The target is an ArsR family transcriptional regulator from Actinomycetes.

Target sequence: MQPRVKRLDASSLRGLAHPLRVRILEVLRSEGASTATKLSKQLGEDSGNVSWHLRQLAEHGFVAEDVDRGTRRERWWYALHDYTAVDTEAFLDNSDLQGLLSLLKSEVLQQQFRRAAGFMSEDWPPEWQEAAGMGYWKLRLSAAELTALREDLNNLVDRYEQKRGESEDADRKDIVFQFQTFPRIPKPS

Starting binder: GEIWYYVMVTLTEKSTGEEVTMVFSFKTRERAEKAAEELRKAIKKSPDLSPKKYDSTVTVFEQED

This is the structural model for those sequences.
């Protein structure tokens, strides 16, 4: 079945220019139809405010009222599409492959960030909190040296992957190892 | 209704099954198909998105606005 996609134009962009509307749309797309009352409880927001934002989303073509499910006390709303498309005419030069690849990599990076943030919000025993970590270092490297560093990190991880099949141990957890290495633009002095 | 052309890219991380999806819109099928083919090539070459870590799909479809 073909996914339904909303193309983001200037008018519809205004319909998403509010953080609460983005959150409402995400819930409707992932969890299905809902009401202002249910959404307000779920999102920790005033139900009248949520109702107003639902109407704004509807005005800009993102949601619709399910008239077959609603009652006098309760309107049901659903998302009209599964995805919102990035408008290449507005954001990219014609044939700009690097721009498209950058947007895709940016989305992968945000997924990696969400994964790390998830750990911070979860309730882990002290031994796992101590074993987990993150770091920040500033280095001065050539491009060739940076390539070598990235390869060394990959090789280090590969050694731990080779141990995966050696035993089944209840004390083992799935471990996320993720990193970013990149140069910075020098700041003017 | 105006017809638009879309490239949908889905990356599925092999170790977790987690997905990242992006959709791009184009005014012509020719532009969408060119972008899709170039993205397929670029994904295969990218160390960050390599087939060792991800299953990828890149599909082109049209939709009336």
């Amino acid at each position: 079945m073909q996914p339904r996609v909303k193309r983001l134009d200037a008018s519809s962009l205004r319909g998403l220019a509010h953080p609460l509307r983005v959150r409402i749309l995400e819930v409707l797309r992932s969890e299905g139809a809902s009401t202002a009352t249910k959404l307000s409880k779920q999102l920790g927001e005033d139900s009248g405010n949520v109702s107003w934002h639902l109407r704004q989303l509807a005005e800009h073509g993102f949601v619709a009222e399910d008239v077959d499910r609603g009652t006098r006390r309760e309107r049901w709303w659903y998302a009209l599409h599964d995805y919102t498309a990035v408008d290449t005419e507005a954001f990219l030069d014609n044939s700009d492959l690097q721009g498209l690849l950058s947007l895709l990599k940016s989305e992968v990076l945000q997924q990696q960030f969400r994964r790390a943030a998830g750990f911070m919000s979860e309730d882990w025993p002290p031994e796992w909190q101590e074993a987990a970590g993150m770091g920040y270092w500033k280095l001065r490297l050539s491009a060739a040296e940076l390539t070598a560093l990235r390869e060394d990190l990959n090789n280090l991880v590969d050694r731990y992957e080779q141990k995966r099949g050696e035993s089944e141990d209840a004390d083992r957890k799935d471990i996320v190892f993720q990193f970013q290495t990149f140069p910075r633009i020098p700041k003017p002095s | 209704g105006e017809i638009w052309y879309y490239v949908m890219v889905t990356l599925t991380e092999k170790s977790t099954g987690e997905e990242v999806t992006m959709v791009f819109s184009f005014k012509t099928r020719e532009r969408a198909e060119k972008a899709a083919e170039e993205l397929r090539k670029a994904i295969k070459k990218s160390p960050d998105l390599s087939p060792k870590k991800y299953d990828s799909t890149v599909t082109v479809f049209e939709q009336e606005d």

Every structure and every effect below is computed, not measured: a model predicts each complex, and an effect is the difference between how two predicted interfaces rate.

## Trial 1: T21L/V23F/K27Y/S46K

Q: The starting binder is the first reference. In its strand 2, Thr21 touches the target's Tyr83, while Val23 sits against Val5, Tyr83 and Ala85 and shares backbone hydrogen bonds with Val86. In loops, Lys27 lies along the target's Glu89, and Ser46 is only loosely near Lys105. What happens with this four-part replacement?

A: It is predicted to destabilize the complex strongly, so the reference stays. Leu21 and Tyr27 keep their neighbors, and Phe23 adds Pro3. Lys46, however, brings a positive charge close to the target's Lys105, and that repulsion may contribute. The four changes cannot be separated.

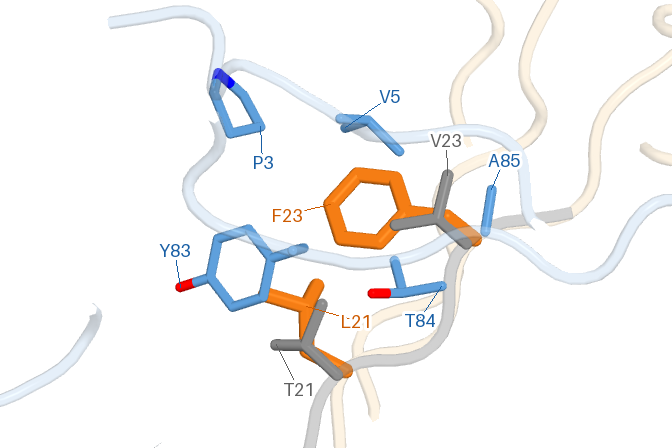
Close-up of T21L and V23F near target residues Val5, Tyr83 and Ala85, with old side chains gray, new ones orange and the target blue. Dashes in these pictures mark polar contacts in a single prediction; only those that persist from model to model count as bonds in the text.

## Trial 2: S25I

Q: Binder Ser25, in strand 2, touches the target's Arg7, bonds through its backbone to Val86 and Thr88, and adds a side-chain hydrogen bond to the backbone of Val86. How does isoleucine fare here?

A: The replacement is predicted to bind worse, and the reference is unchanged. Ile25 reaches more of the target, adding Ala85, Val86 and Asp87, but has less backbone bonding to Thr88. Its bulk probably suits this closely paired strand poorly.

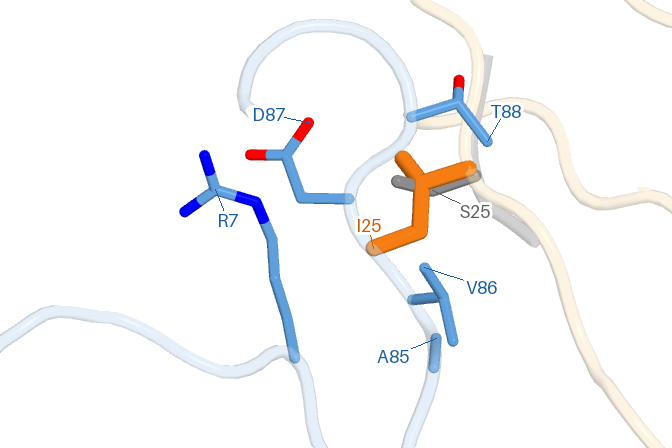
Close-up of S25I beside target residues Arg7, Val86 and Thr88.

## Trial 3: F24M

Q: Next door in strand 2, binder Phe24 rests against the target's Val86, Thr88, Leu100 and Leu103. Can methionine, also greasy but not aromatic, take over?

A: A predicted loss follows, and Phe24 remains in the reference. Met24 keeps only Thr88, and Ser25 beside it loses some backbone bonding to that same residue. The likely reason is that the slimmer side chain fills less of the space near the two leucines.

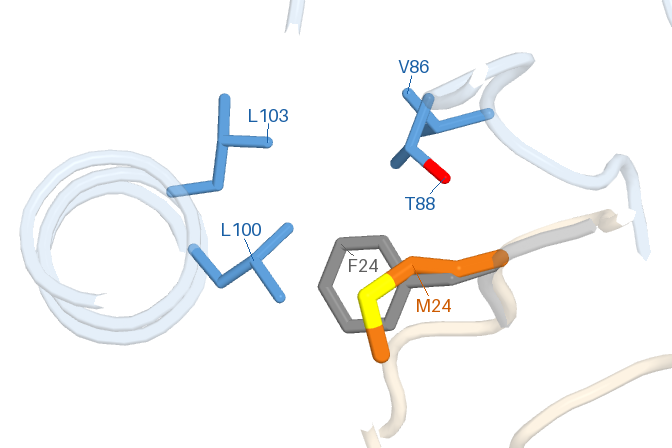
Close-up of F24M with target residues Val86, Thr88, Leu100 and Leu103.

## Trial 4: Q63W

Q: Binder Gln63, in strand 3, touches the target's Val5 and hydrogen-bonds through its side chain to that residue's backbone. What does a large aromatic residue do instead?

A: Predicted binding is about level, so the reference keeps Gln63. Trp63 leaves Val5 and lies against the target's Arg4. Nearby, Val23 loses Val5 and Glu62 loses its backbone hydrogen bond to Gln2. Perhaps the broad new ring surface offsets those losses.

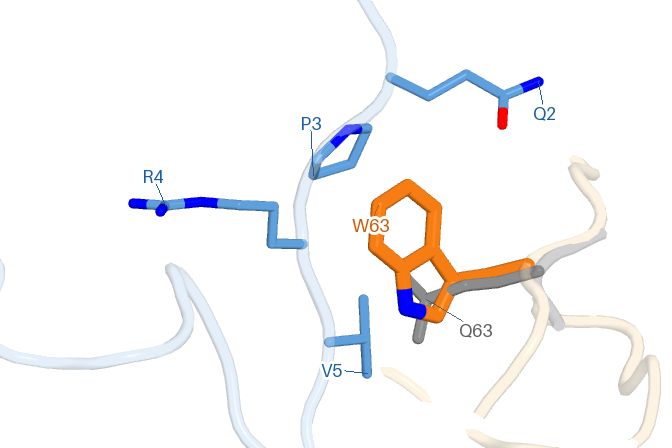
Close-up of Q63W around target residues Gln2, Pro3, Arg4 and Val5.

## Trial 5: L49Y

Q: Binder Leu49 sits in a loop against the target's Leu104 and Lys105. Does tyrosine serve as well?

A: No; it is predicted to destabilize the complex, and Leu49 stays. Tyr49 moves to the target's Val108, and Leu39 picks up Leu101. In exchange, Ile43 loses Leu104 and Asp48 loses its salt bridge with Lys105. Losing that charge pair is a plausible cause.

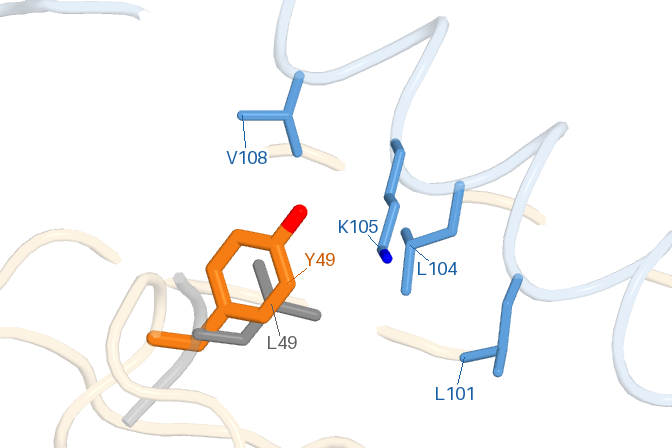
Close-up of L49Y with target residues Leu101, Leu104, Lys105 and Val108.

## Trial 6: E62P

Q: Binder Glu62, in strand 3, meets the target only through a backbone hydrogen bond to Gln2. Does its side chain matter?

A: Hardly, it seems: no clear change is predicted, and the reference keeps Glu62. Pro62 makes the same backbone hydrogen bond, which probably explains why the two residues come out so close.

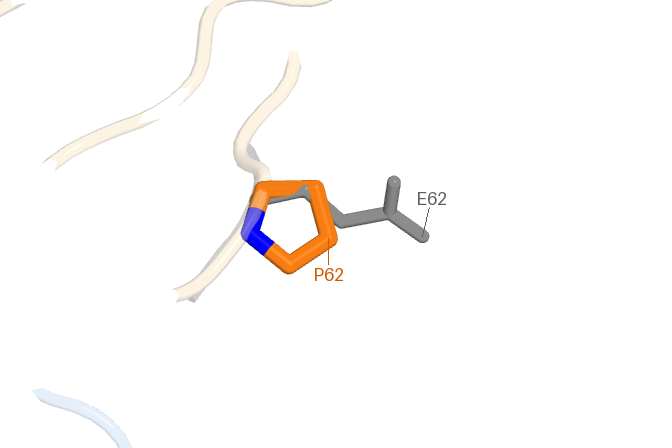
Close-up of E62P, where no target residue lies near enough to be drawn.

## Trial 7: E13I/V23E/S25M/I43V

Q: Binder Glu13, in strand 1, forms a salt bridge with the target's Arg115. Val23 and Ser25 line strand 2 as described above, and Ile43, in the helix, touches Leu104. What if all four change together?

A: The result is a large predicted loss, and none of these changes is kept. The model finds no reliable placement for this binder, so there are no new contacts to read. One suspicion is that Glu23 puts a charge where valine had greasy neighbors, but the trial cannot single it out.

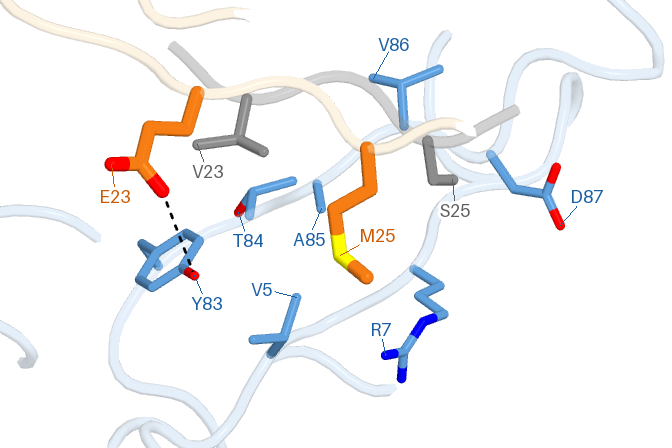
Close-up of V23E and S25M near target residues Val5, Arg7, Ala85 and Val86.

## Trial 8: W4Y/S15A/S25A/L49F

Q: Binder Trp4, in strand 1, lies against the target's Arg7, while Ser15, in a loop, has no lasting contact. Ser25 and Leu49 are as before. What does this set do?

A: It is predicted to stabilize the complex, so all four changes enter the reference. Tyr4 still covers Arg7. Ala25 gives up the side-chain hydrogen bond but keeps the backbone ones. Phe49 trades Leu104 for Val108 and holds Lys105; its wide greasy ring may help there, though the gain belongs to the set.

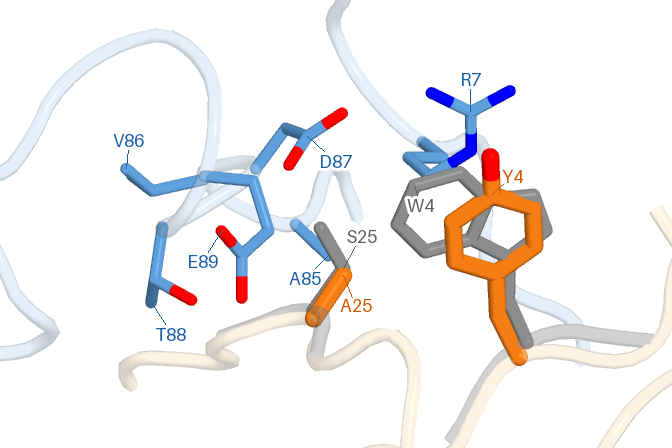
Close-up of W4Y and S25A with target residues Arg7, Val86 and Thr88.

## Trial 9: Y4W/M22F/A25S/I43L

Q: Two of these changes restore starting residues, at positions 4 and 25. The others alter binder Met22, which touches the target's Leu104 and Glu107 from strand 2, and Ile43, which touches Leu104 from the helix. Where does this lead?

A: To a far weaker predicted complex; the reference is untouched. Trp4 still meets Arg7, and Ser25 regains its side-chain hydrogen bond. Phe22 shifts to Val86, Leu103 and Glu107, while Leu43 has no steady contact. Losing both greasy contacts with Leu104 may be part of the reason.

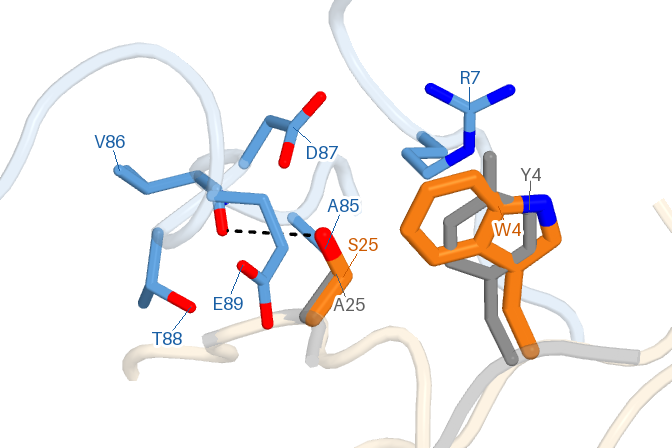
Close-up of Y4W and A25S with target residues Arg7, Val86 and Thr88.

## Trial 10: T21R/E38M/F61Q/E62K

Q: Binder Thr21 touches the target's Tyr83, helix residue Glu38 touches Leu97, and Glu62 bonds through its backbone to Gln2. Phe61, in strand 3, covers Gln2, Pro3 and Val5. How does the set perform?

A: A large loss is predicted, and the reference holds. Arg21 gains a hydrogen bond to Tyr83, Met38 keeps Leu97, and Lys62 keeps its backbone bond. Gln61 only grazes Gln2 and Pro3, and Gln63 loses its hydrogen bond to Val5. Swapping a greasy ring for a polar side chain at 61 is a likely contributor, not a proven one.

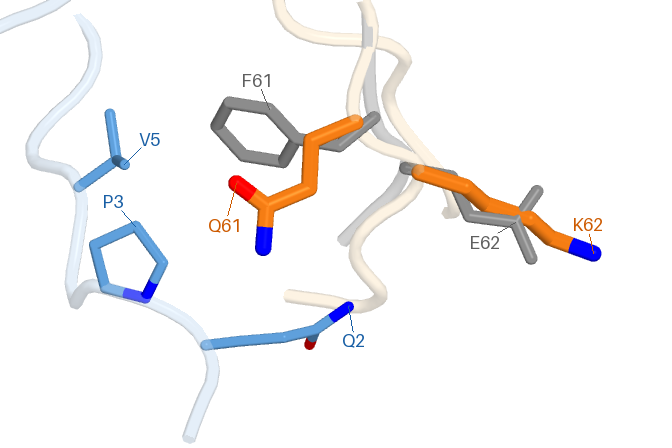
Close-up of F61Q and E62K with target residues Gln2, Pro3 and Val5.

## Trial 11: E18R/V23Q/E38R/F49L

Q: Binder Glu18, in strand 2, pairs with the target's Arg115. Val23 and Glu38 keep their earlier roles, and Phe49 touches Lys105 and Val108. What comes of changing them all?

A: The complex is predicted to be much less stable, so nothing is carried forward. Gln23 loses Val5, Arg38 still touches Leu97, and Leu49 returns to Leu104 alone. Arg18 now faces Arg115 with the same charge, a probable though unisolated part of the loss.

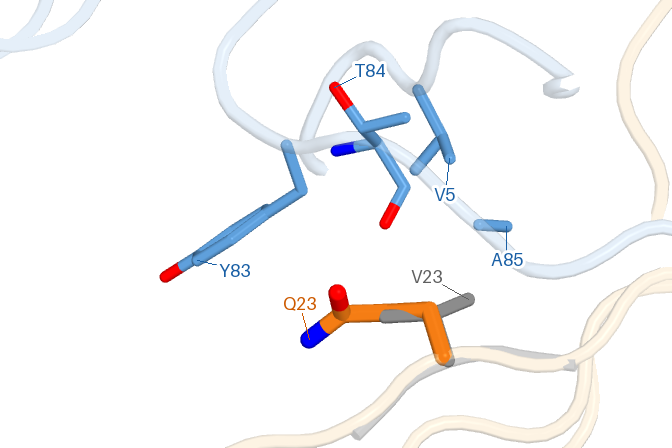
Close-up of V23Q with target residues Val5, Tyr83 and Ala85.

## Trial 12: D65E

Q: Binder Asp65, near the chain's end, forms a salt bridge with the target's Arg7. Does a longer acid change anything?

A: Very little: predicted binding is about equal, and Asp65 stays in the reference. Glu65 keeps the salt bridge, and Tyr4 gains a hydrogen bond to Arg7. Both residues carry the same negative charge, which likely accounts for the tie.

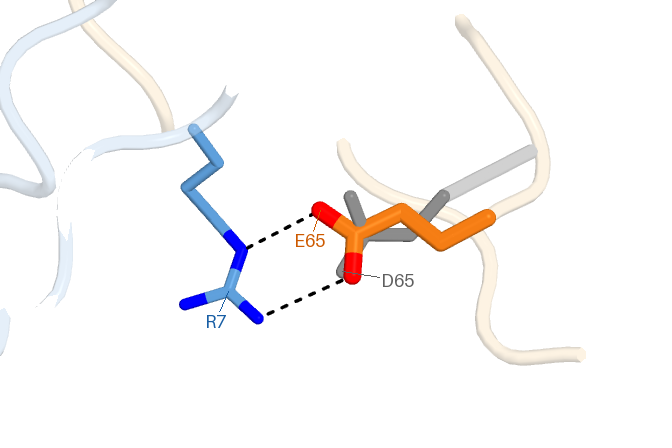
Close-up of D65E beside target residue Arg7.

## Trial 13: S46D

Q: Binder Ser46, in its loop, has no steady partner, although the target's Lys105 is nearby. What does an acid do here?

A: It brings a predicted gain, and Asp46 joins the reference. The new side chain forms a salt bridge with Lys105. As the only change, it can take the credit, and opposite charges offer a simple explanation.

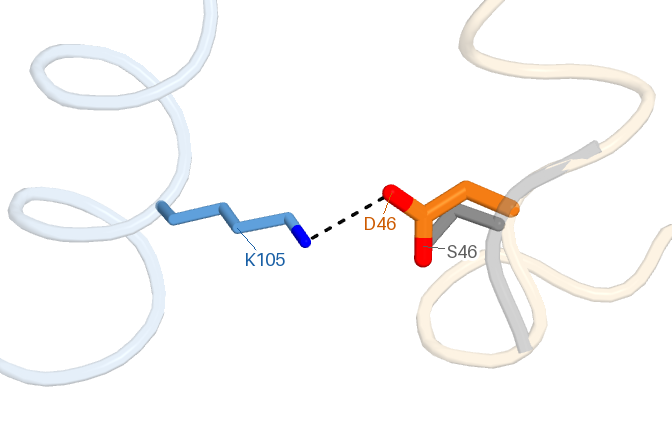
Close-up of S46D beside target residue Lys105.

## Trial 14: E13G/L39Y/K52R/F61Y

Q: Binder Glu13 pairs with the target's Arg115, helix residue Leu39 touches Leu97, Leu100 and Leu101, and Phe61 covers Gln2, Pro3 and Val5. Lys52, in a loop, touches nothing steadily. What is the combined effect?

A: Predicted binding is far worse, and the reference stands. Arg52 gains a salt bridge with the target's Asp158, and Tyr61 a side-chain hydrogen bond to the backbone of Pro3. But Tyr61 loses Val5, Tyr39 loses Leu101, and Gly13 has no contact. The missing charge pair with Arg115 may weigh heavily, though the set hides each share.

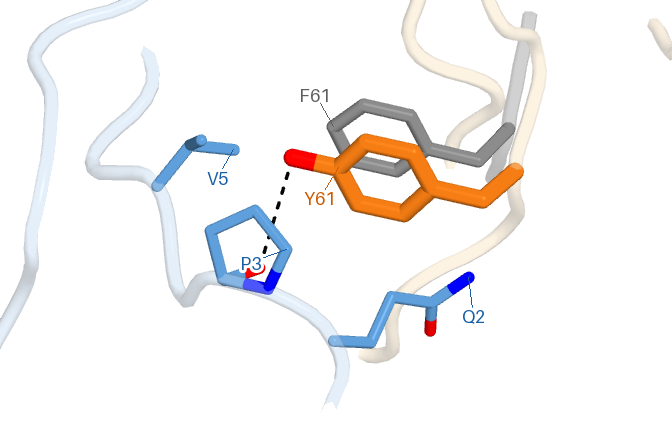
Close-up of F61Y with target residues Gln2, Pro3 and Val5.

## Trial 15: M22A

Q: Binder Met22 now touches the target's Leu103, Leu104 and Glu107. What if most of that side chain is removed?

A: Nothing clear changes in the prediction, and Met22 stays. Ala22 keeps only Leu104, and Phe24 loses Thr88. The contacts alone do not explain why so much can go at so little cost.

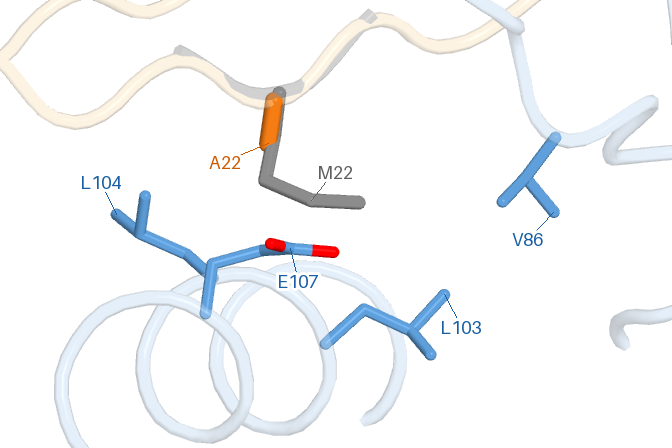
Close-up of M22A with target residues Val86, Leu103, Leu104 and Glu107.

## What this target wants from a binder

The overall best design is the last reference, carrying W4Y/S15A/S25A/S46D/L49F, and it is predicted to bind far better than the starting binder.

Final binder: GEIYYYVMVTLTEKATGEEVTMVFAFKTRERAEKAAEELRKAIKKDPDFSPKKYDSTVTVFEQED

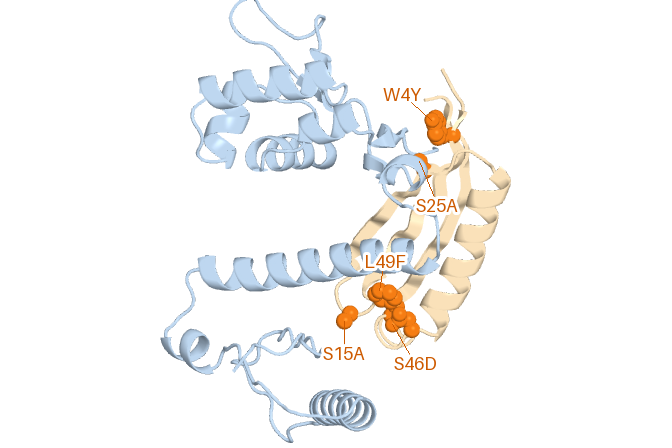
The whole final complex, with the target pale blue, the binder pale orange and the changed side chains as orange spheres.

The predictions favor a greasy, aromatic Phe24 against the target's Leu100 and Leu103; methionine alone costs binding there. They favor a small residue at 25, where strand 2 pairs with Val86 and Thr88: isoleucine alone does worse, while alanine appears in a winning set.

Charge is the clearest lesson. Asp46 helps by itself next to Lys105, and an acid at 65, of either length, suits Arg7. Keeping Glu13 and Glu18 opposite Arg115 also looks wise, though their replacements were tried only in sets.

At 49, phenylalanine belongs to a winning set and tyrosine alone loses. Val23 and Phe61 look best left greasy, but again only group trials speak to them, and Tyr61 shows that an aromatic ring there does not guarantee success. Positions 22, 62 and 63 tolerate at least one single change each.

What to avoid, on these predictions, is bulk at 25, a positive charge facing Lys105 or Arg115, and trust in contact counts alone: several losing sets gain new contacts too.